Client: My target is a PepSY domain-containing protein from Rhodobacterales: MLKRSVQILALATLIPVAALASSDKPSPDVEAKIRATLTEQGYEVRKVEKEDGEYEAYALKDGQKLEIYMNDKMEIIRIEED
The starting binder is an antibody Fv: VH: QVQLQESGPGLVAPSQSLSITCTVSGFPLIHYTVNWVRQPPGKGLEWLGMIFKRGRTAYNSALKSRLSISKDNSKSQVFLKMNSLHTDDTARYYCAREKRRHLRYWGQGTTVTVSS VL: DIVLTQSPASLSASVGETVTITCRASGNIWDYLAWYQQKQGKSPQLLVYYADFMVDGVPSRFSGSGSGTQYSLKINSLQPDDFGSYYCQHTNGGKTFGGGTKLEIK

Here is the predicted structure of the unmutated complex.
């Protein structure tokens, strides 16, 4: 029976500069603020993302699927219907 | 209607460079990330890289030294260039548009054969 | 770089059976995992994103599950239209694909 303790690897290595596509996640604090702000505005938030310095929220409102883009000041810069 | 279409050279000699154009319609490139993926005959999918909506790029680390991705937002075109081709680079090449980090919309792909 | 180990590499099953395809990541990928179906001669089609979010129009017999380093695609009551190849993909950072699973109906 083989055990795989694989928790180490990819973390430590020199992350290539081009790997700024690497695992961006919003911090828990920022995600909580985004969720609270959008919930207060009537959105049902399904997922919060951070990619290339922008925040994206997948949300529902009135049965409509929406993608909400926000800047680093957490201002909505674009809303797109799915 | 979101569409992507790849156009490439078909046949290329080893050691030369490959250039493929992805022409998109139904969305503006300034709002979406586009990825490049290839598939050698009878084999699996291999991610090559992407260009973010604002022009920053990221590449497969194993291929990074040979790849360049760029775009022209006004022409709705994304470009893939690969240098120093090997016969192992024979594949169908796809461009695909992201939605929520996953590849929702794919082109039909273009086959590139690297052969002398 | 995250490595995805997909199993089995190939699978034969009868119409009406339930199958499960697995994708194991070399490190925690925090549900950033997609599943694609590719039929012979066609482009890949997205089935699942964020590990268990279903794309609109995908039959309800498909479902994704998992967390951390272990993810699965389950297909209940296989139909003839389900044969083809299936790929998982890590969708954060380097966009690594699994090696694929070829599903043959019979």
């Amino acid at each position: 029976m083989l055990k795989r303790s694989v928790q180490i690897l990819a973390l430590a290595t020199l992350i290539p500069v081009a790997a700024l596509a690497s695992s961006d996640k919003p911090s828990p604090d920022v995600e909580a603020k985004i969720r609270a702000t959008l919930t207060e505005q009537g959105y049902e938030v399904r997922k919060v993302e951070k990619e290339d310095g922008e925040y994206e929220a997948y949300a529902l409102k009135d049965g409509q699927k929406l993608e909400i883009y926000m800047n680093d000041k957490m201002e909505i810069i674009r809303i797109e219907e799915d | 209607q979101v569409q992507l279409q790849e156009s490439g050279p078909g046949l290329v000699a080893p050691s030369q460079s490959l250039s493929i154009t992805c022409t998109v319609s139904g969305f503006p490139l300034i709002h979406y990330t586009v990825n490049w993926v290839r598939q050698p005959p009878g084999k699996g999918l291999e991610w090559l890289g992407m260009i973010f909506k604002r022009g920053r790029t990221a590449y497969n680390s194993a291929l990074k030294s040979r790849l360049s991705i760029s775009k022209d937002n006004s022409k709705s075109q994304v470009f893939l260039k690969m240098n120093s081709l090997h016969t192992d680079d024979t594949a169908r090449y796809y461009c695909a548009r992201e939605k929520r980090r996953h590849l929702r919309y794919w082109g039909q792909g273009t086959t590139v054969t690297v052969s002398s | 770089d995250i490595v995805l180990t997909q199993s089995p590499a190939s699978l034969s099953a009868s119409v009406g059976e339930t199958v499960t395809i697995t994708c194991r990541a070399s490190g925690n990928i925090w549900d950033y995992l997609a599943w694609y179906q590719q039929k012979q001669g066609k482009s890949p089609q997205l089935l699942v994103y964020y590990a268990d979010f279903m794309v609109d129009g995908v039959p309800s017999r498909f479902s994704g599950s998992g967390s951390g380093t272990q993810y699965s695609l389950k297909i209940n009551s296989l139909q003839p239209d389900d044969f083809g190849s299936y790929y998982c993909q890590h969708t954060n950072g380097g966009k690594t694909f699994g090696g694929g699973t070829k599903l043959e109906i019979k």
Where do they meet?

Consultant: On the target's strands and adjoining loops, where acids such as Glu49, Glu51, Asp52, Glu54 and Glu67 lie alongside Tyr58, Lys47 and Arg78. Every structure and binding outcome here is computed, and none is measured. Numbering is sequential along each chain, not by an antibody scheme. Each variant is compared with the parent, the best design so far.

Client: Heavy-chain Arg100 rests against target Tyr58 and forms salt bridges with Glu67 and Asp82. Does R100F make the antibody a weaker binder?

Consultant: Yes, it is predicted to be weaker. Phenylalanine touches target Glu49, Glu56, Ala57, Tyr58 and Glu67, but that broader packing apparently cannot replace arginine's particular way of pairing with acids.

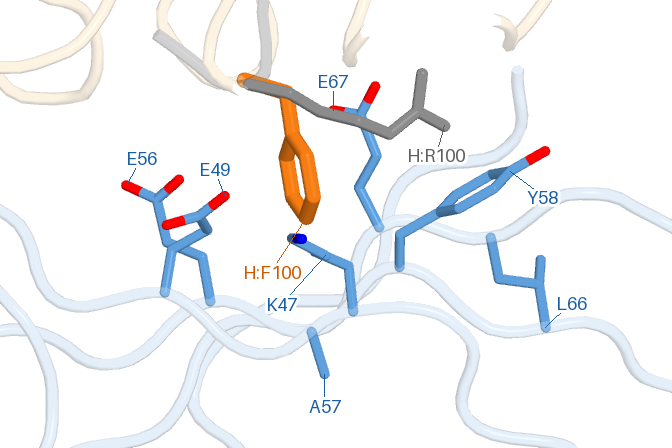
Heavy-chain R100F, with the old side chain gray, the new one orange, and target residues including Tyr58 and Glu67 blue. Throughout, dashed lines are the polar contacts of just the one model drawn; the text counts only contacts that most of the models share.

Client: Light-chain Val55, in CDR-L2, has no lasting target contact. How does V55Q alter the interaction?

Consultant: The modelled interaction is enhanced, so this becomes the parent. Gln55 makes no lasting contact either, but light-chain Tyr49 now touches and hydrogen-bonds to target Tyr58, suggesting an indirect effect.

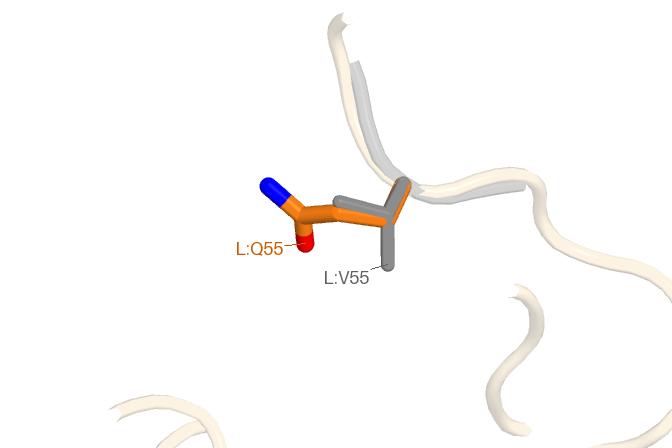
Light-chain V55Q, with no target residue close enough to draw.

Client: Heavy-chain Arg101 hydrogen-bonds to the target backbone at Asp24 and Lys50, and lies against Glu49 in a salt bridge. Would R101F outcompete the parent?

Consultant: No, it is expected to lose by a wide margin. Its placement on the target is too uncertain to describe. Phenylalanine offers neither charge nor side-chain hydrogen bonds, which this spot probably needs.

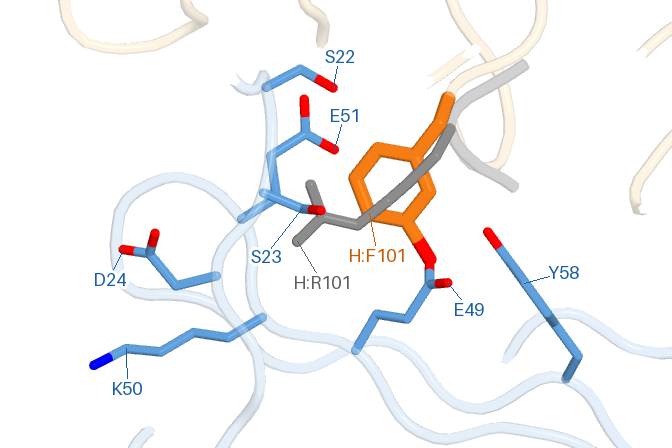
Heavy-chain R101F with target Asp24, Glu49, Lys50 and Glu51.

Client: Back to heavy-chain Arg100, which lies against target Tyr58 and Glu67 and pairs with Glu67 and Asp82. How does R100K look for binding?

Consultant: Very poor; predicted binding deteriorates sharply, and no reliable bound arrangement emerges. Charge alone seems insufficient. Since phenylalanine also loses, arginine's guanidinium may fit because it combines a flat packing surface with charged hydrogen-bond donors.

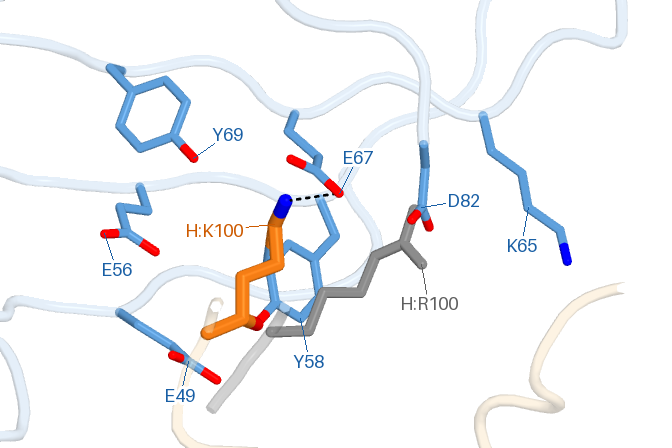
Heavy-chain R100K with target Tyr58, Glu67 and Asp82.

Client: And lysine for heavy-chain Arg101, with its bonds to target Glu49 and the Asp24 and Lys50 backbone? Can R101K be regarded as beneficial?

Consultant: Yes, it is computed to be beneficial, and it is carried forward. Lysine keeps both backbone bonds and still touches Glu49, but its salt bridge goes to Asp24. Hydrogen bonds also appear from heavy-chain Thr33 to target Glu51 and from light-chain Asn92 to the Asp24 backbone. A compact positive tip probably fits better here.

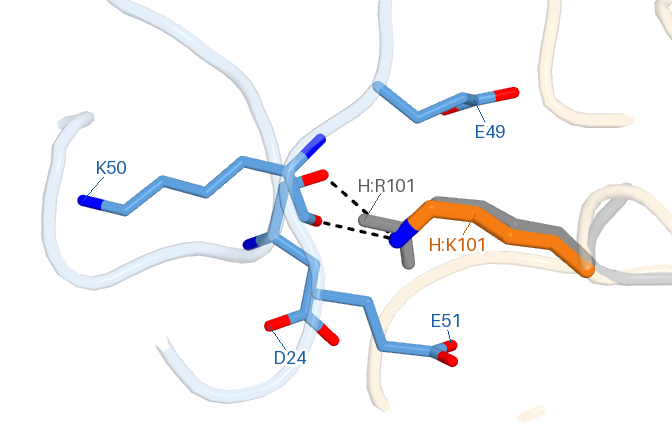
Heavy-chain R101K, the old binder laid onto the new pose, with target Asp24, Glu49 and Lys50.

Client: In this new parent, heavy-chain Arg100 still engages target Tyr58, Glu67 and Asp82. Does R100F reduce the hold here?

Consultant: Yes, the predicted hold is reduced again. The ring makes its earlier contacts and adds target Tyr69, yet both salt bridges vanish. Touching more residues seems a poor trade for them.

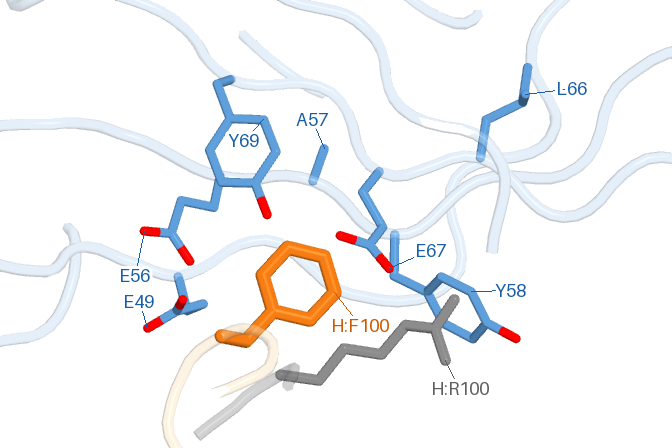
Heavy-chain R100F with target Glu56, Tyr58, Glu67 and Tyr69.

Client: Heavy-chain Lys53, in CDR-H2, pairs with target Glu54 but sits near the similarly charged Arg78. Does K53R make a weaker binder?

Consultant: No, a stronger one by prediction, and it becomes the parent. Arg53 bridges to both target Glu51 and Glu54, and the close approach to Arg78 disappears. Its wider charged group likely helps it span two acids.

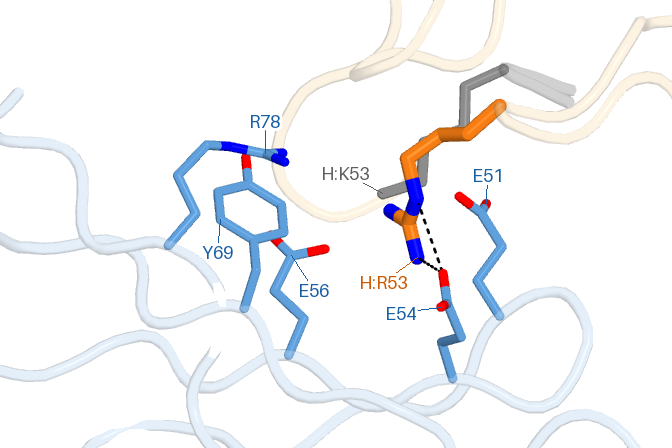
Heavy-chain K53R with target Glu51, Glu54 and Arg78.

Client: Light-chain Tyr49, a framework residue, now only grazes target Tyr58. How does Y49Q alter the interaction?

Consultant: The computed interaction is diminished. Gln49 has no persistent target contact, light-chain Phe53 leaves target Arg46, and light-chain Asn92 loses its bond to the Asp24 backbone. The tyrosine may support neighbouring contact residues.

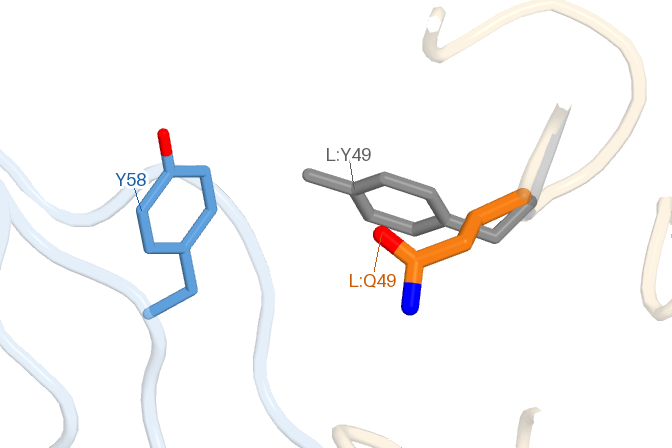
Light-chain Y49Q with target Tyr58.

Client: Heavy-chain Arg104 is in CDR-H3 but makes no consistent contact with the target. Would R104K outcompete the parent?

Consultant: Plausibly not; they look evenly matched in the predictions, so the parent stays. Lysine does not engage the target either, and keeping the charge presumably disturbs little.

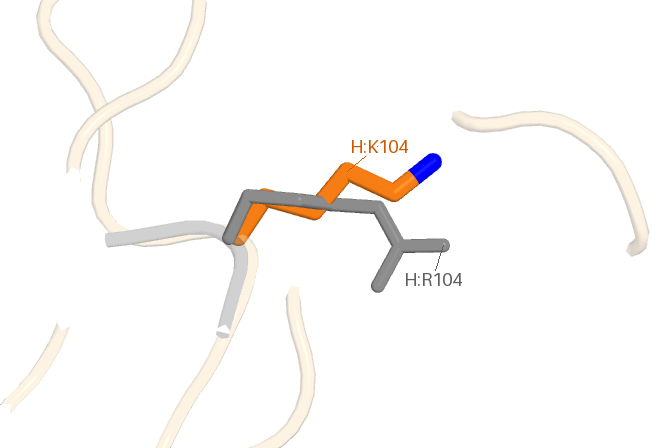
Heavy-chain R104K, with no target residue near enough to show.

Client: Heavy-chain Arg56 leans on target Asp52 and forms a salt bridge with it. How does R56D look?

Consultant: Unremarkable, with predicted binding about unchanged, and Arg56 stays. Aspartate still touches Asp52, putting two negative charges together. The contacts do not explain why that is tolerated.

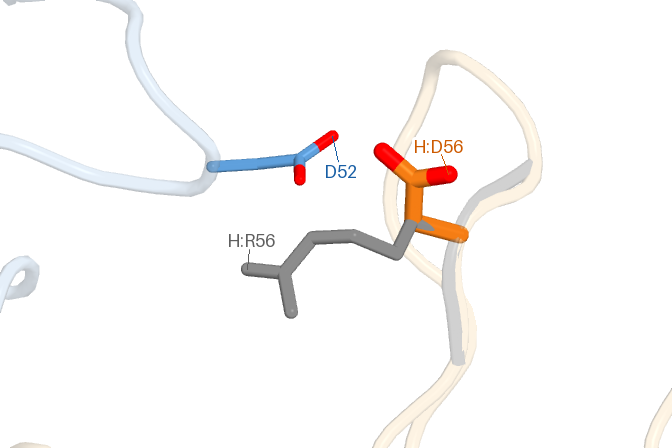
Heavy-chain R56D, the old binder laid onto the new pose, with target Asp52.

Client: Heavy-chain Thr33, in CDR-H1, hydrogen-bonds to target Glu51. Can T33H be regarded as beneficial?

Consultant: No, it is predicted to be highly detrimental. Histidine keeps a hydrogen bond to Glu51 and presses against it, while light-chain Asn92 loses its bond to the target's Asp24 backbone. The larger ring may crowd the site, though the contacts hardly explain so large a loss.

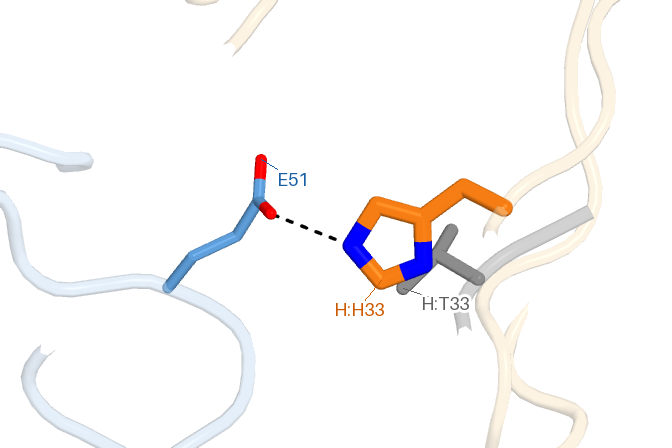
Heavy-chain T33H with target Glu51.

Client: Light-chain Tyr50, in CDR-L2, lies against target Lys47. Does Y50L reduce the hold?

Consultant: Yes, the modelled hold is greatly reduced. Leucine still touches Lys47, so the contacts give no clear cause. An aromatic face may suit lysine's long chain and charge better than a branched aliphatic group does.

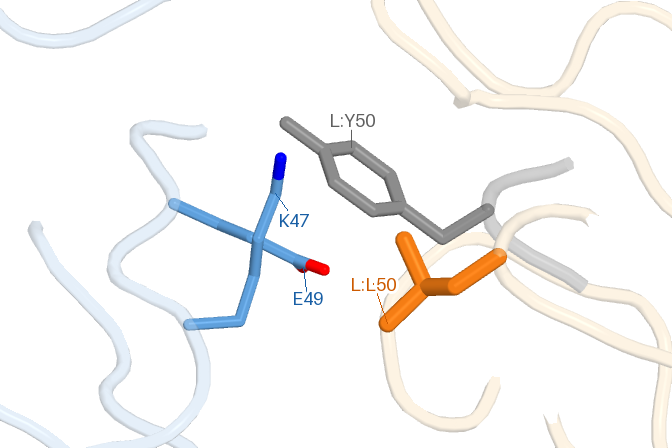
Light-chain Y50L with target Lys47 and Glu49.

Client: Heavy-chain His31 rests on target Arg78 and hydrogen-bonds to it through its own backbone. Does H31P make a weaker binder?

Consultant: Yes, it is expected to be much weaker. Proline still touches Arg78, but the backbone bond is gone, as is the salt bridge from heavy-chain Arg54 to target Asp52. Proline's rigid ring may reshape CDR-H1, and new Arg78 contacts from heavy-chain Pro28 and Tyr32 apparently do not compensate.

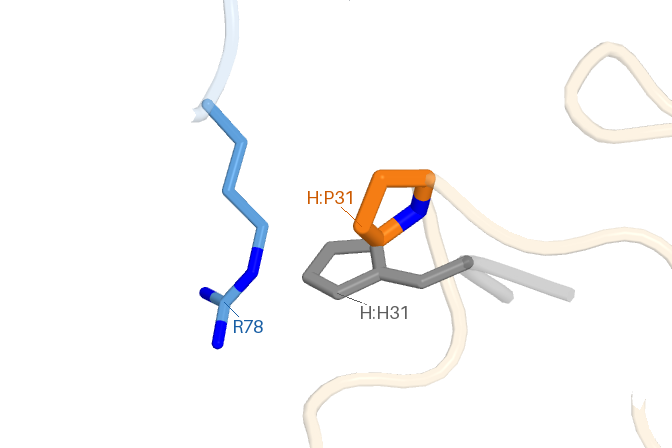
Heavy-chain H31P with target Arg78.

Client: Heavy-chain Phe52, in CDR-H2, sits against target Glu51 and Asp52. How does F52H alter the interaction?

Consultant: The predicted interaction is severely diminished. Histidine touches both acids and hydrogen-bonds to Asp52, but the antibody shifts. Heavy-chain Thr33, heavy-chain Lys101 and light-chain Asn92 lose their hydrogen bonds to target Glu51, Lys50 and Asp24, respectively. Phenylalanine probably helps seat the surrounding loops.

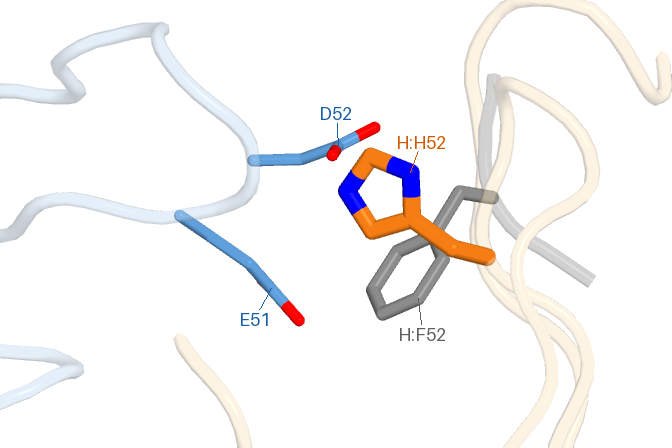
Heavy-chain F52H with target Glu51 and Asp52.

Client: With heavy-chain Phe52 against those same two acids, would F52R outcompete the parent?

Consultant: No, by prediction it would lose. Arginine forms salt bridges with target Asp24, Glu51 and Asp52, but heavy-chain Arg54 loses its own bridge to Asp52, and heavy-chain His31 its backbone bond to target Arg78. As with histidine, local polar gains seem to cost contacts elsewhere.

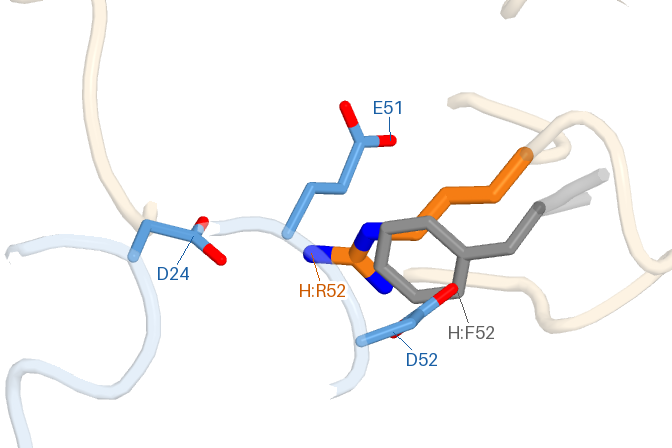
Heavy-chain F52R with target Asp24, Glu51 and Asp52.

Client: Which design is best overall?

Consultant: The one combining light-chain V55Q with heavy-chain R101K and K53R. It is predicted to bind far better than the start, and its interface is modelled with confidence: VH: QVQLQESGPGLVAPSQSLSITCTVSGFPLIHYTVNWVRQPPGKGLEWLGMIFRRGRTAYNSALKSRLSISKDNSKSQVFLKMNSLHTDDTARYYCAREKRKHLRYWGQGTTVTVSS VL: DIVLTQSPASLSASVGETVTITCRASGNIWDYLAWYQQKQGKSPQLLVYYADFMQDGVPSRFSGSGSGTQYSLKINSLQPDDFGSYYCQHTNGGKTFGGGTKLEIK

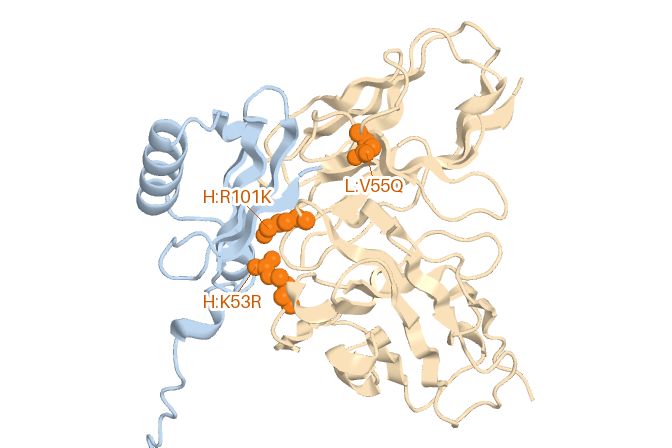
The whole final complex, with the target pale blue, the binder pale orange, and side chains that differ from the start as orange spheres.

Client: So what does this target want from a binder?

Consultant: The predictions favor positive side chains individually fitted to its acids. On the heavy chain, that means arginine at 100 for target Tyr58, Glu67 and Asp82, lysine at 101 for the Asp24 and Lys50 backbone, and arginine at 53 for Glu51 and Glu54. Around these they favor heavy-chain Phe52, a small hydrogen-bonding Thr33 and His31 with its backbone bond, plus light-chain aromatics at 49 and 50 and glutamine at 55. Heavy-chain positions 56 and 104 each tolerate the one mutation tried.

They disfavor phenylalanine at heavy-chain 100 or 101, lysine at 100, proline at 31, histidine at 33, and trading the supporting aromatics for polar or aliphatic side chains. Arginine and lysine are not interchangeable at the key contacts, and added salt bridges need not improve predicted binding when existing bonds are lost.